# Sequence changes in a nanobody modelled against DNA recombination-mediator protein A

The target is DNA recombination-mediator protein A; the sequence shown may be one domain of it.

Target sequence: MSLFYTGVGSRETPGYILEIMVKLGYYLAAAGVTLRTGGAPGADQAFEEGWWKHQMWNGDGTSKGRIYIPWNGFYDRLSHGDAFGAVVSLPNIPYDLGVRAQQIAQQFHPAWEHLSPGAKKLHTRNVFQVLGDDLETPSEFLICFAIPNKDGSVQGGTNTAVKLAKAHGVRVTNLHNEESRGWATEWIKRMEDRYGTIPE

Starting nanobody, numbered sequentially along the chain: QVQLVETGGGLVQAGGSLRLSCATSGFDFRKSVMGWYRQAPGKERELVASIANSGSTNYADSVKGRFTISRDNAKNTISLEMNSLKPDDTAVYYCNIQRFSGGRGNNWGQGTQVTVSS

A model of the two together, with the target as the first chain:
Amino acid sequence: MSLFYTGVGSRETPGYILEIMVKLGYYLAAAGVTLRTGGAPGADQAFEEGWWKHQMWNGDGTSKGRIYIPWNGFYDRLSHGDAFGAVVSLPNIPYDLGVRAQQIAQQFHPAWEHLSPGAKKLHTRNVFQVLGDDLETPSEFLICFAIPNKDGSVQGGTNTAVKLAKAHGVRVTNLHNEESRGWATEWIKRMEDRYGTIPE
Amino acid sequence: QVQLVETGGGLVQAGGSLRLSCATSGFDFRKSVMGWYRQAPGKERELVASIANSGSTNYADSVKGRFTISRDNAKNTISLEMNSLKPDDTAVYYCNIQRFSGGRGNNWGQGTQVTVSS
Repeated sequence: MSLFYTGVGSRETPGYILEIMVKLGYYLAAAGVTLRTGGAPGADQAFEEGWWKHQMWNGDGTSKGRIYIPWNGFYDRLSHGDAFGAVVSLPNIPYDLGVRAQQIAQQFHPAWEHLSPGAKKLHTRNVFQVLGDDLETPSEFLICFAIPNKDGSVQGGTNTAVKLAKAHGVRVTNLHNEESRGWATEWIKRMEDRYGTIPE
Repeated sequence: QVQLVETGGGLVQAGGSLRLSCATSGFDFRKSVMGWYRQAPGKERELVASIANSGSTNYADSVKGRFTISRDNAKNTISLEMNSLKPDDTAVYYCNIQRFSGGRGNNWGQGTQVTVSS
């Protein structure tokens, strides 16, 4: 049975947290957990970098990444040109699934009508990061970095994914929280012992 | 300076075989995912096959079972063994480097023509 996780977060994620995310992306791939992310700078690309390194050095097809992008060419990612077959572009998703994903995204964004068309596509894309290609396979857990609000939401575009994950019972780990970073770094140490250090 | 040089293209009858080769220099070959792409007239360039340093491969559905990609880390080359060729395989074939993010420019060779006749 394939296991999926969602790796997302702010484009402005601090460097020391990006380092944790790269290691998580690598060792979760080594453990056979498939990454879902969005190709954006910062957190998304940190998880993707770790996963990409694992696939490049050690890949055997047991952990496949899914990089959901709002349009072809998003930060140089193309669905028809991806070497690992991991990039999934919103225009290439069946129309009715795209409509369903947009309806779901709208439920979790109170100012939907004020969003630009591009922002609507980004929030729609975020639905697939949590629910998968078929919108019926929630990730086992979600790891992010985002600045939390008092009401349990998070700042920025990551909020759609976080709210959706919570509504579907997906455990959310926010690396803004120091205790969560502690658990992540301890888990990474165990994975380093098991799988070796990340090749330079 | 990155260089990619494709060789091995040509004219072949349907059912025949060709072997393409790509000689590379100017980058760390071991840290790269290498690939073959093709572009037929009036069509978009598409992935044919890719290979990671691990030896893990990815193939387009249209070529699975007929084409084999391989890499030689000692010679910094990749190859594409093409068997059971069909007229639909007619295209310019390009060698490519894929690296993780960083916006490196086009890392494409000049291309080599493969023409498969009936």

Every structure and every binding outcome below is computed from models, not measured at the bench.

## 1. F100→M

For F100→M, predicted target affinity is far lower than that of the working design, here the starting nanobody. F100 lies in CDR3, where its ring rests against target residues Q45, E48, E49 and W52. M100 keeps only E49 and W52, and binder N53 loses its packing against target M56. A likely reason is that a flexible, non-aromatic side chain covers this patch around W52 less fully than a ring does. The starting nanobody remains the working design.

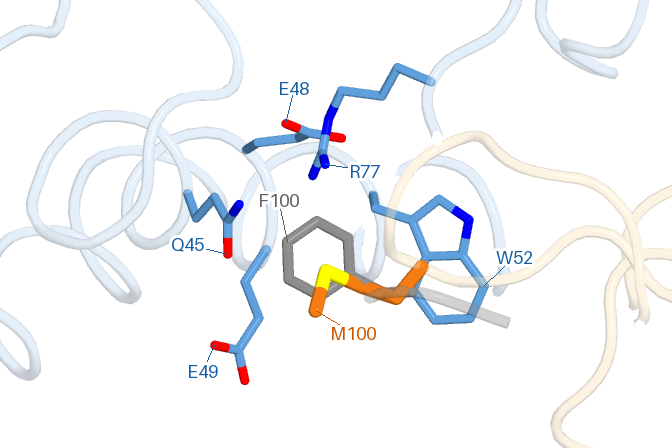
Close-up of F100→M with target residues Q45, E48, E49, W52 and R77; the old side chain is gray, the new one orange and the target's residues blue. Dashes in these pictures mark polar contacts in a single prediction; the text counts only contacts that most of the models share.

## 2. N58→D, Q98→H, G103→S

The outcome of N58→D, Q98→H and G103→S together is predicted to be a large loss. In the working design, the side chain of N58 (CDR2) hydrogen-bonds to the backbone of target A83, that of Q98 (CDR3) to the backbones of G81 and A83, and G103 only grazes D76. The candidate's modelled pose is too uncertain to say what replaces these contacts. One possible factor is the new negative charge of D58 in a region that includes target D82, but the three mutations cannot be separated. The working design is unchanged.

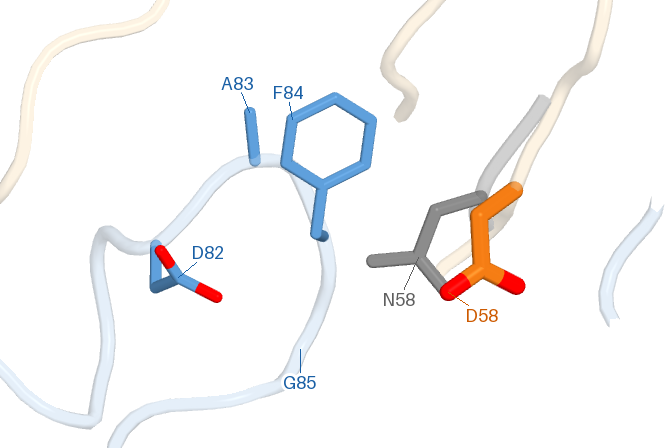
Close-up of N58→D, laid onto the earlier design's pose, with target residues D82, A83, F84 and G85.

## 3. V33→N

With V33→N introduced, the predicted affinity of the binder for the target falls sharply. V33, in CDR1, sits against target W52, M56 and F84, a largely hydrophobic surface. The model of the candidate is not reliable enough to assign contacts to N33. The plausible reason is polarity: asparagine's amide is poorly suited to a greasy setting that suits valine. The mutation is not carried forward.

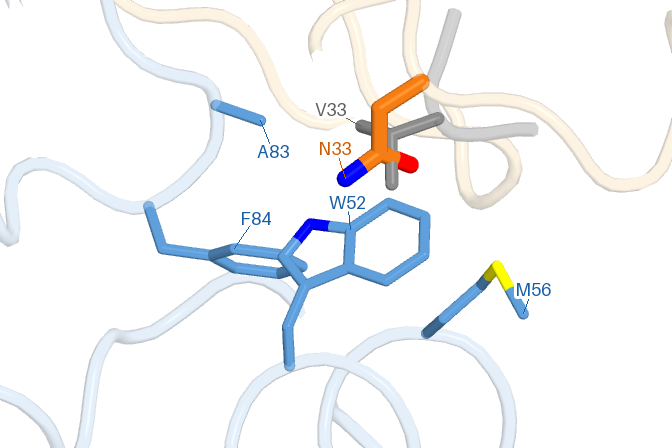
Close-up of V33→N with target residues W52, M56, A83 and F84.

## 4. S101→N

S101→N is likely an improvement. Position 101 is in CDR3, and neither the serine nor the asparagine makes a lasting contact with the target. The one recorded change is elsewhere: binder N53 no longer packs against target M56, although its backbone hydrogen bonds to that residue remain. The contacts therefore do not explain the predicted gain. S101→N is carried forward into the working design.

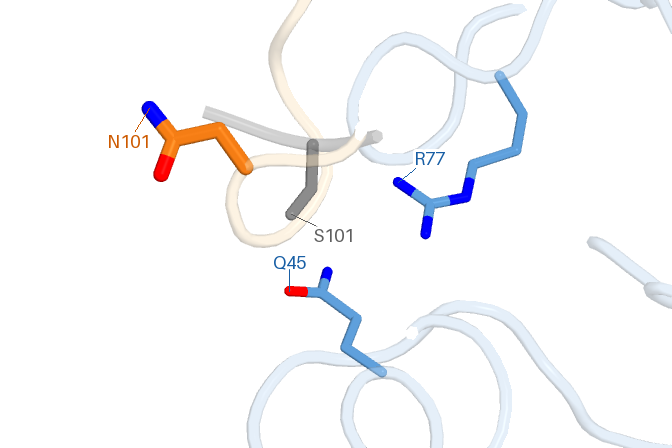
Close-up of S101→N with target residues Q45 and R77.

## 5. V33→A

The V33→A candidate is dropped; it is predicted to bind the target far worse. V33 in the working design touches target W52, M56, A83 and F84, whereas A33 keeps only M56. The binder also shifts in its pose. Y37 and S50 lose their side-chain hydrogen bonds to the backbones of G81 and A83, and A52 loses F84. Alanine is probably too small to fill the space valine occupies. The working design keeps V33.

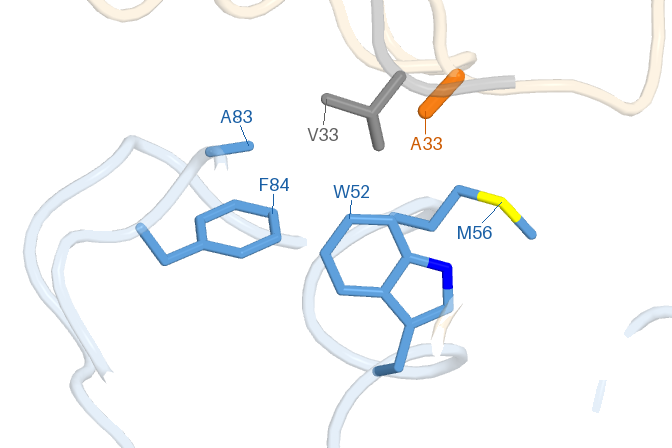
Close-up of V33→A with target residues W52, M56, A83 and F84.

## 6. G105→K

For G105→K, predicted target affinity is higher than that of the working design. Position 105, in CDR3, has no lasting target contact before or after the mutation. Its neighbour R104, however, now forms a salt bridge with target E48, while also lying close to the like-charged R77. K31 in CDR1 gains packing against M56. The benefit may be indirect, through the new pairing of R104 with an acidic residue. G105→K joins S101→N in the working design.

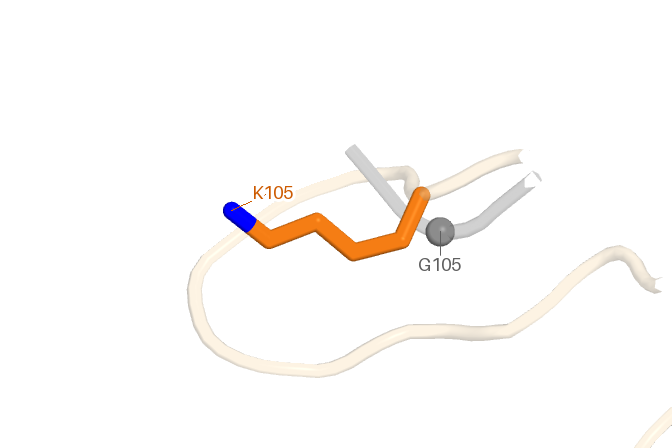
Close-up of G105→K, where no target residue is close enough to be drawn.

## 7. N53→Y, G102→L, G103→Q

The outcome of N53→Y, G102→L and G103→Q together is predicted to be a loss. N53, in CDR2, pairs backbone to backbone with target M56 and leans on W57; Y53 keeps W57 but loses the M56 pairing. In CDR3, L102 gives up a slight contact with Q45, and Q103 exchanges one with Q45 for equally slight ones with D76 and R77. Gains include hydrogen bonds from E44 to H80 and from Q98 to the backbone of G81. These do not offset the predicted loss, to which the broken M56 pairing may contribute. The working design stands.

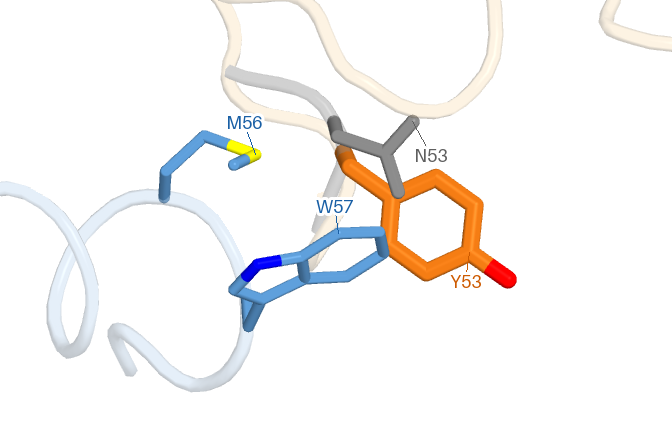
Close-up of N53→Y with target residues M56 and W57.

## 8. S50→M

With S50→M introduced, the predicted affinity of the binder for the target falls. S50, in CDR2, rests on target A83 and hydrogen-bonds through its side chain to that residue's backbone. M50 still rests on A83 but has lost the hydrogen bond, which a methionine side chain is poorly equipped to replace; this is the likeliest reason for the decline. R104 gains a salt bridge with target D82, but L47 loses its backbone pairing with H80 and A52 its contact with M56. The mutation is not kept.

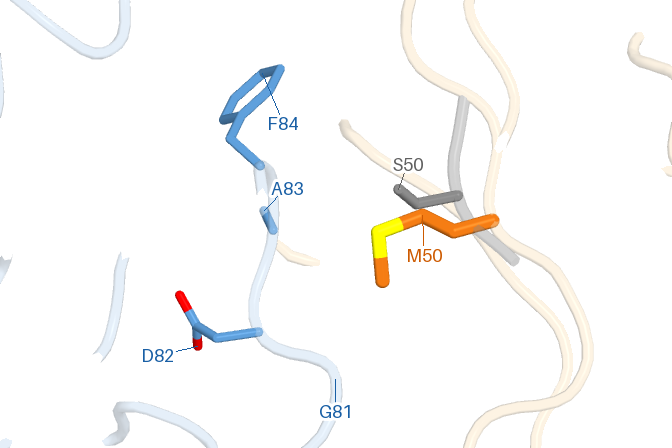
Close-up of S50→M with target residues G81, D82, A83 and F84.

## 9. S32→A

S32→A is likely a setback. At this CDR1 position, both serine and alanine make only slight contact with target M56, so the direct contacts do not account for the result. The recorded losses lie elsewhere: K31 from M56, V33 from A83 and Q98 from L78. These may contribute, but why so small a mutation would cause them is unclear. The working design retains S32.

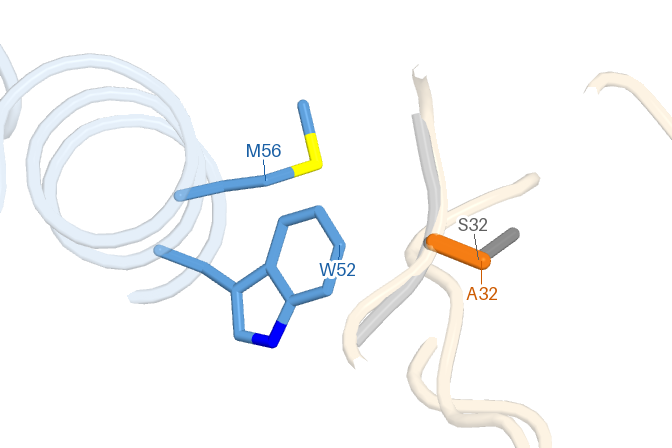
Close-up of S32→A with target residues W52 and M56.

## 10. S32→D, S50→N, S54→N

The candidate combining S32→D, S50→N and S54→N is dropped; it is predicted to bind the target worse. D32 in CDR1 still only brushes target M56. In CDR2, N50 loses the hydrogen bond to the backbone of A83 and most of its contact there. N54 keeps its side-chain hydrogen bond to the backbone of G59 but loses the backbone pairing with M56 and the packing against W57 and N58. The larger asparagines may fit this close-packed loop less well than serines, though the candidate does not show which mutation matters most. None is carried forward.

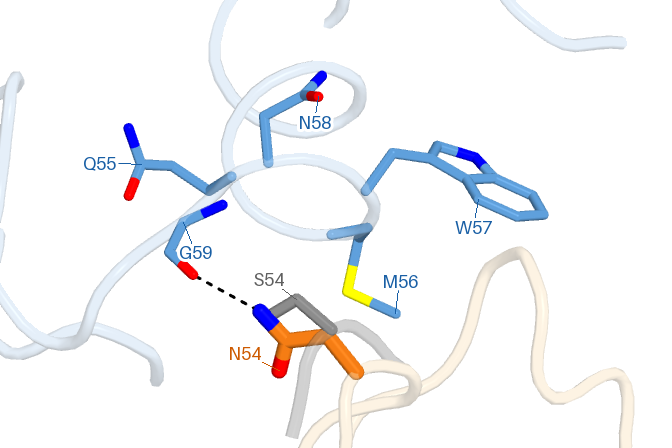
Close-up of S54→N with target residues Q55, M56, W57, N58 and G59.

## 11. V33→W

For V33→W, predicted target affinity is far lower than that of the working design. W33 still meets target W52, A83 and F84, but the contact V33 made with M56 is gone. Nearby, L47 loses its backbone pairing with H80, and F100 loses Q45. Tryptophan is probably too bulky for this site, and its aromatic ring does not compensate. V33 stays in the working design.

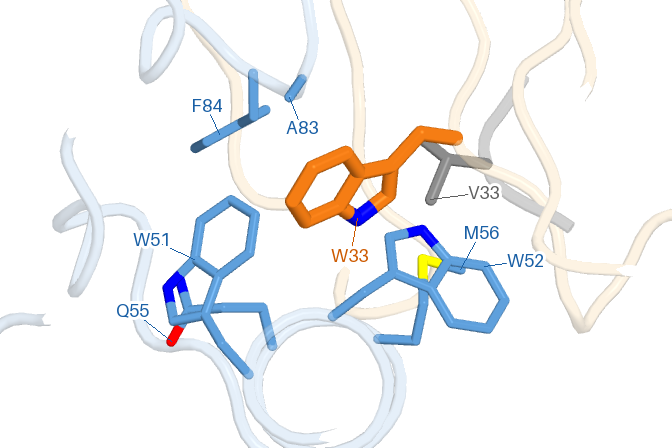
Close-up of V33→W with target residues W51, W52, Q55, M56, A83 and F84.

## 12. V33→A, F100→Y, R104→Y

The outcome of V33→A, F100→Y and R104→Y together is predicted to be no clear change. A33 makes only slight contact with target W52, M56, A83 and F84. Y100 retains E48, E49 and W52, loses Q45, and adds hydrogen bonds to E48 and R77. Y104 gives up the salt bridge with E48 and packs against D76 and R77 instead. Since V33→A alone is predicted to be costly in an earlier background, the tyrosines may offset some of that cost, but their separate effects are unknown. The working design is kept.

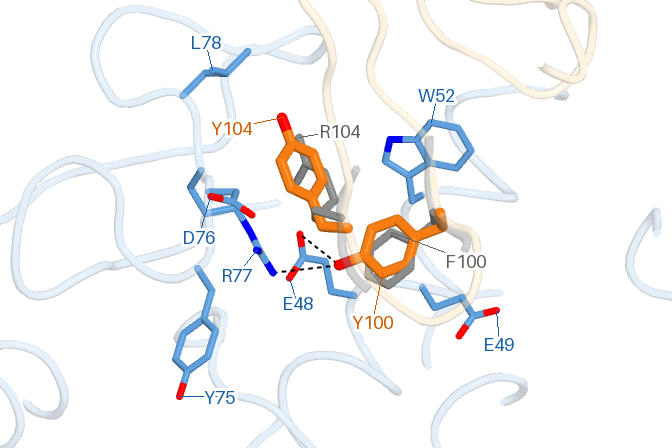
Close-up of F100→Y and R104→Y with target residues E48, E49, W52, Y75, D76, R77 and L78.

## 13. N96→L

With N96→L introduced, the predicted affinity of the binder for the target holds about level. Position 96, at the start of CDR3, makes only slight contact with target L78, whether it is asparagine or leucine. K31 loses M56, and Q98 loses both L78 and its side-chain hydrogen bond to the backbone of A83. The contacts do not show what balances these losses. The mutation is not carried forward.

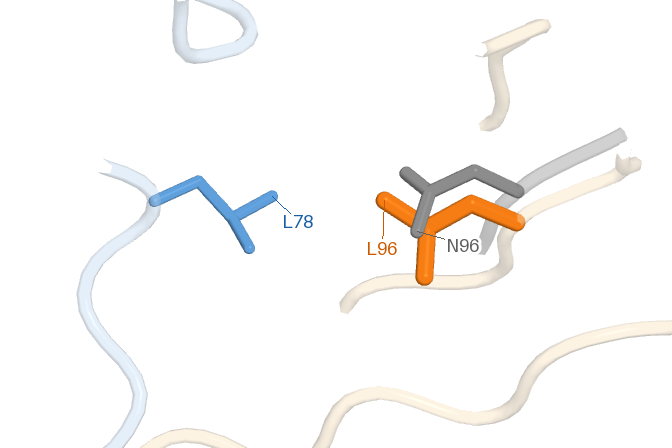
Close-up of N96→L with target residue L78.

## 14. A52→V

A52→V is likely a setback. Both A52 and V52, in CDR2, pack against target M56 and F84. Elsewhere, S56 gains a hydrogen bond to the backbone of G59 and N106 one to D76, while L47 loses its backbone pairing with H80 and V33 loses A83. As the direct partners are the same, the extra bulk of valine may be what this tight spot tolerates poorly. A52 remains.

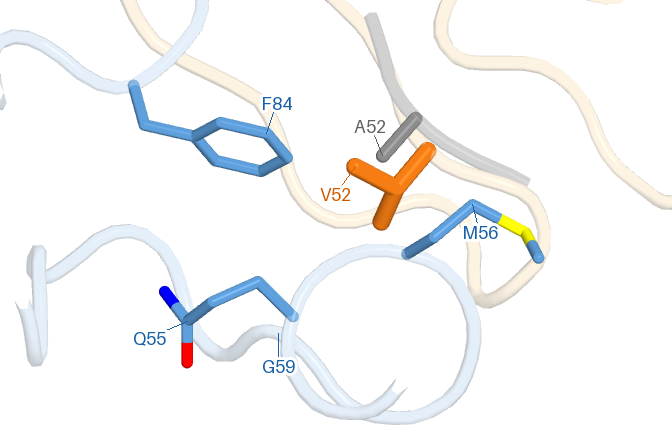
Close-up of A52→V with target residues Q55, M56, G59 and F84.

## 15. D28→T, S32→V, M34→L

The candidate combining D28→T, S32→V and M34→L is kept; it is predicted to bind the target better. All three positions are in CDR1. Residues 28 and 34 have no lasting target contact before or after, and V32 touches M56 as lightly as S32 did. R30 now packs against W57, and E44 packs against and hydrogen-bonds to N72, while K31 loses M56 and Y37 its hydrogen bond to the backbone of G81. The new polar contact at N72 may help, but no single mutation can be credited. All three enter the working design.

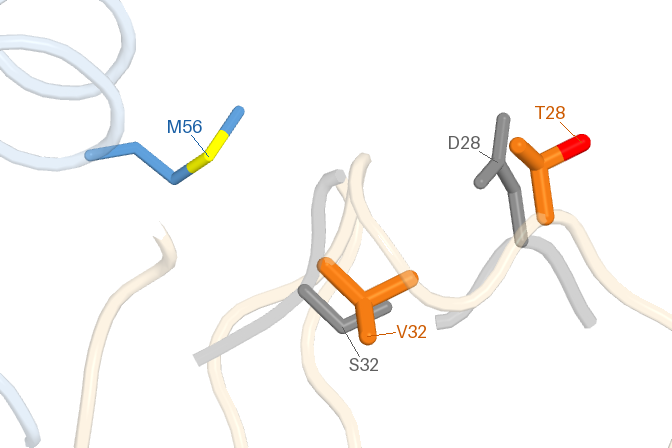
Close-up of S32→V and D28→T with target residue M56.

## 16. R30→P, V33→I, Q98→E

For R30→P, V33→I and Q98→E together, predicted target affinity is far lower than that of the working design. Yet P30 still meets target W57, I33 still meets W52, M56 and F84, and E98 still packs against and hydrogen-bonds to W52. The visible losses are at E44, which no longer contacts N72 or hydrogen-bonds to H80. That may contribute, but it hardly explains so large a drop, and the mutations are not separated. None is carried forward.

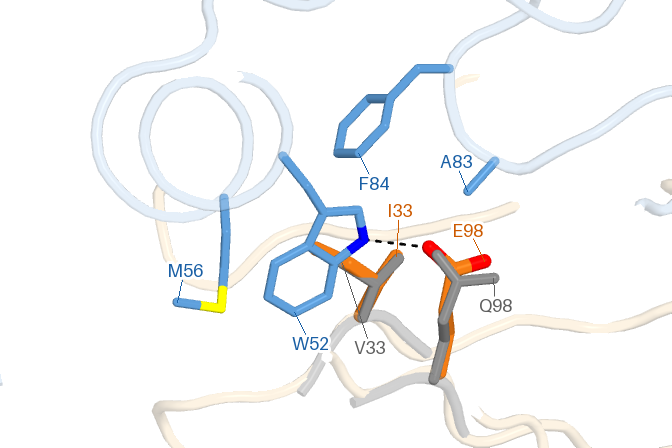
Close-up of V33→I and Q98→E with target residues W52, M56, A83 and F84.

## Overall best design

The best design is the working design with D28→T, S32→V, M34→L, S101→N and G105→K. It is predicted to bind far better than the starting nanobody, with a confidently modelled interface.

Best design: QVQLVETGGGLVQAGGSLRLSCATSGFTFRKVVLGWYRQAPGKERELVASIANSGSTNYADSVKGRFTISRDNAKNTISLEMNSLKPDDTAVYYCNIQRFNGGRKNNWGQGTQVTVSS

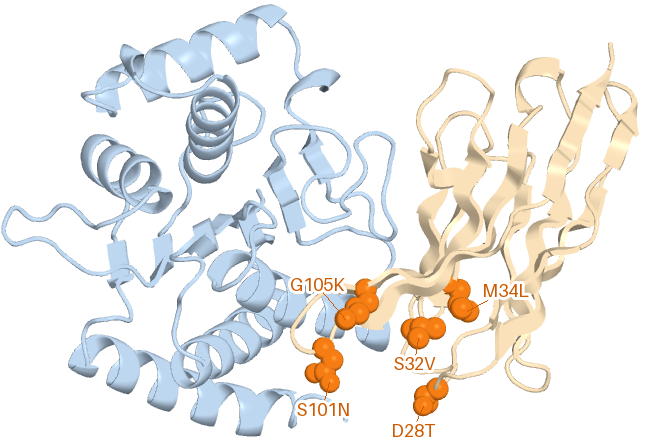
The whole final complex, with the target pale blue, the binder pale orange and the side chains that differ from the start shown as orange spheres.

## What this target wants from a binder

The predictions favor a compact hydrophobic residue at binder position 33, facing target W52, M56 and F84. Valine serves best here: asparagine, alanine and tryptophan are each predicted to be far worse alone. Isoleucine appears only in a losing combination, so it remains unresolved. At position 100, an aromatic ring beside W52 is favored over methionine; tyrosine may be workable, but was tried only alongside other mutations.

In CDR2, small residues suit the close approach to the target. S50 combines a hydrogen bond to the backbone of A83 with a snug fit, and A52 is favored over valine. N53 and S54 pair with the backbone of M56, and the candidates that lose either pairing are predicted to be worse, though each carries other mutations too.

Around the edge, charge and polarity appear useful: R104 can pair with target E48, and E44 can reach N72 and H80. Residues without direct contact also deserve attention, since S101→N and G105→K are both predicted to help. The predictions advise against polar, undersized or oversized residues at 33, loss of the ring at 100, and added bulk at 50 or 52.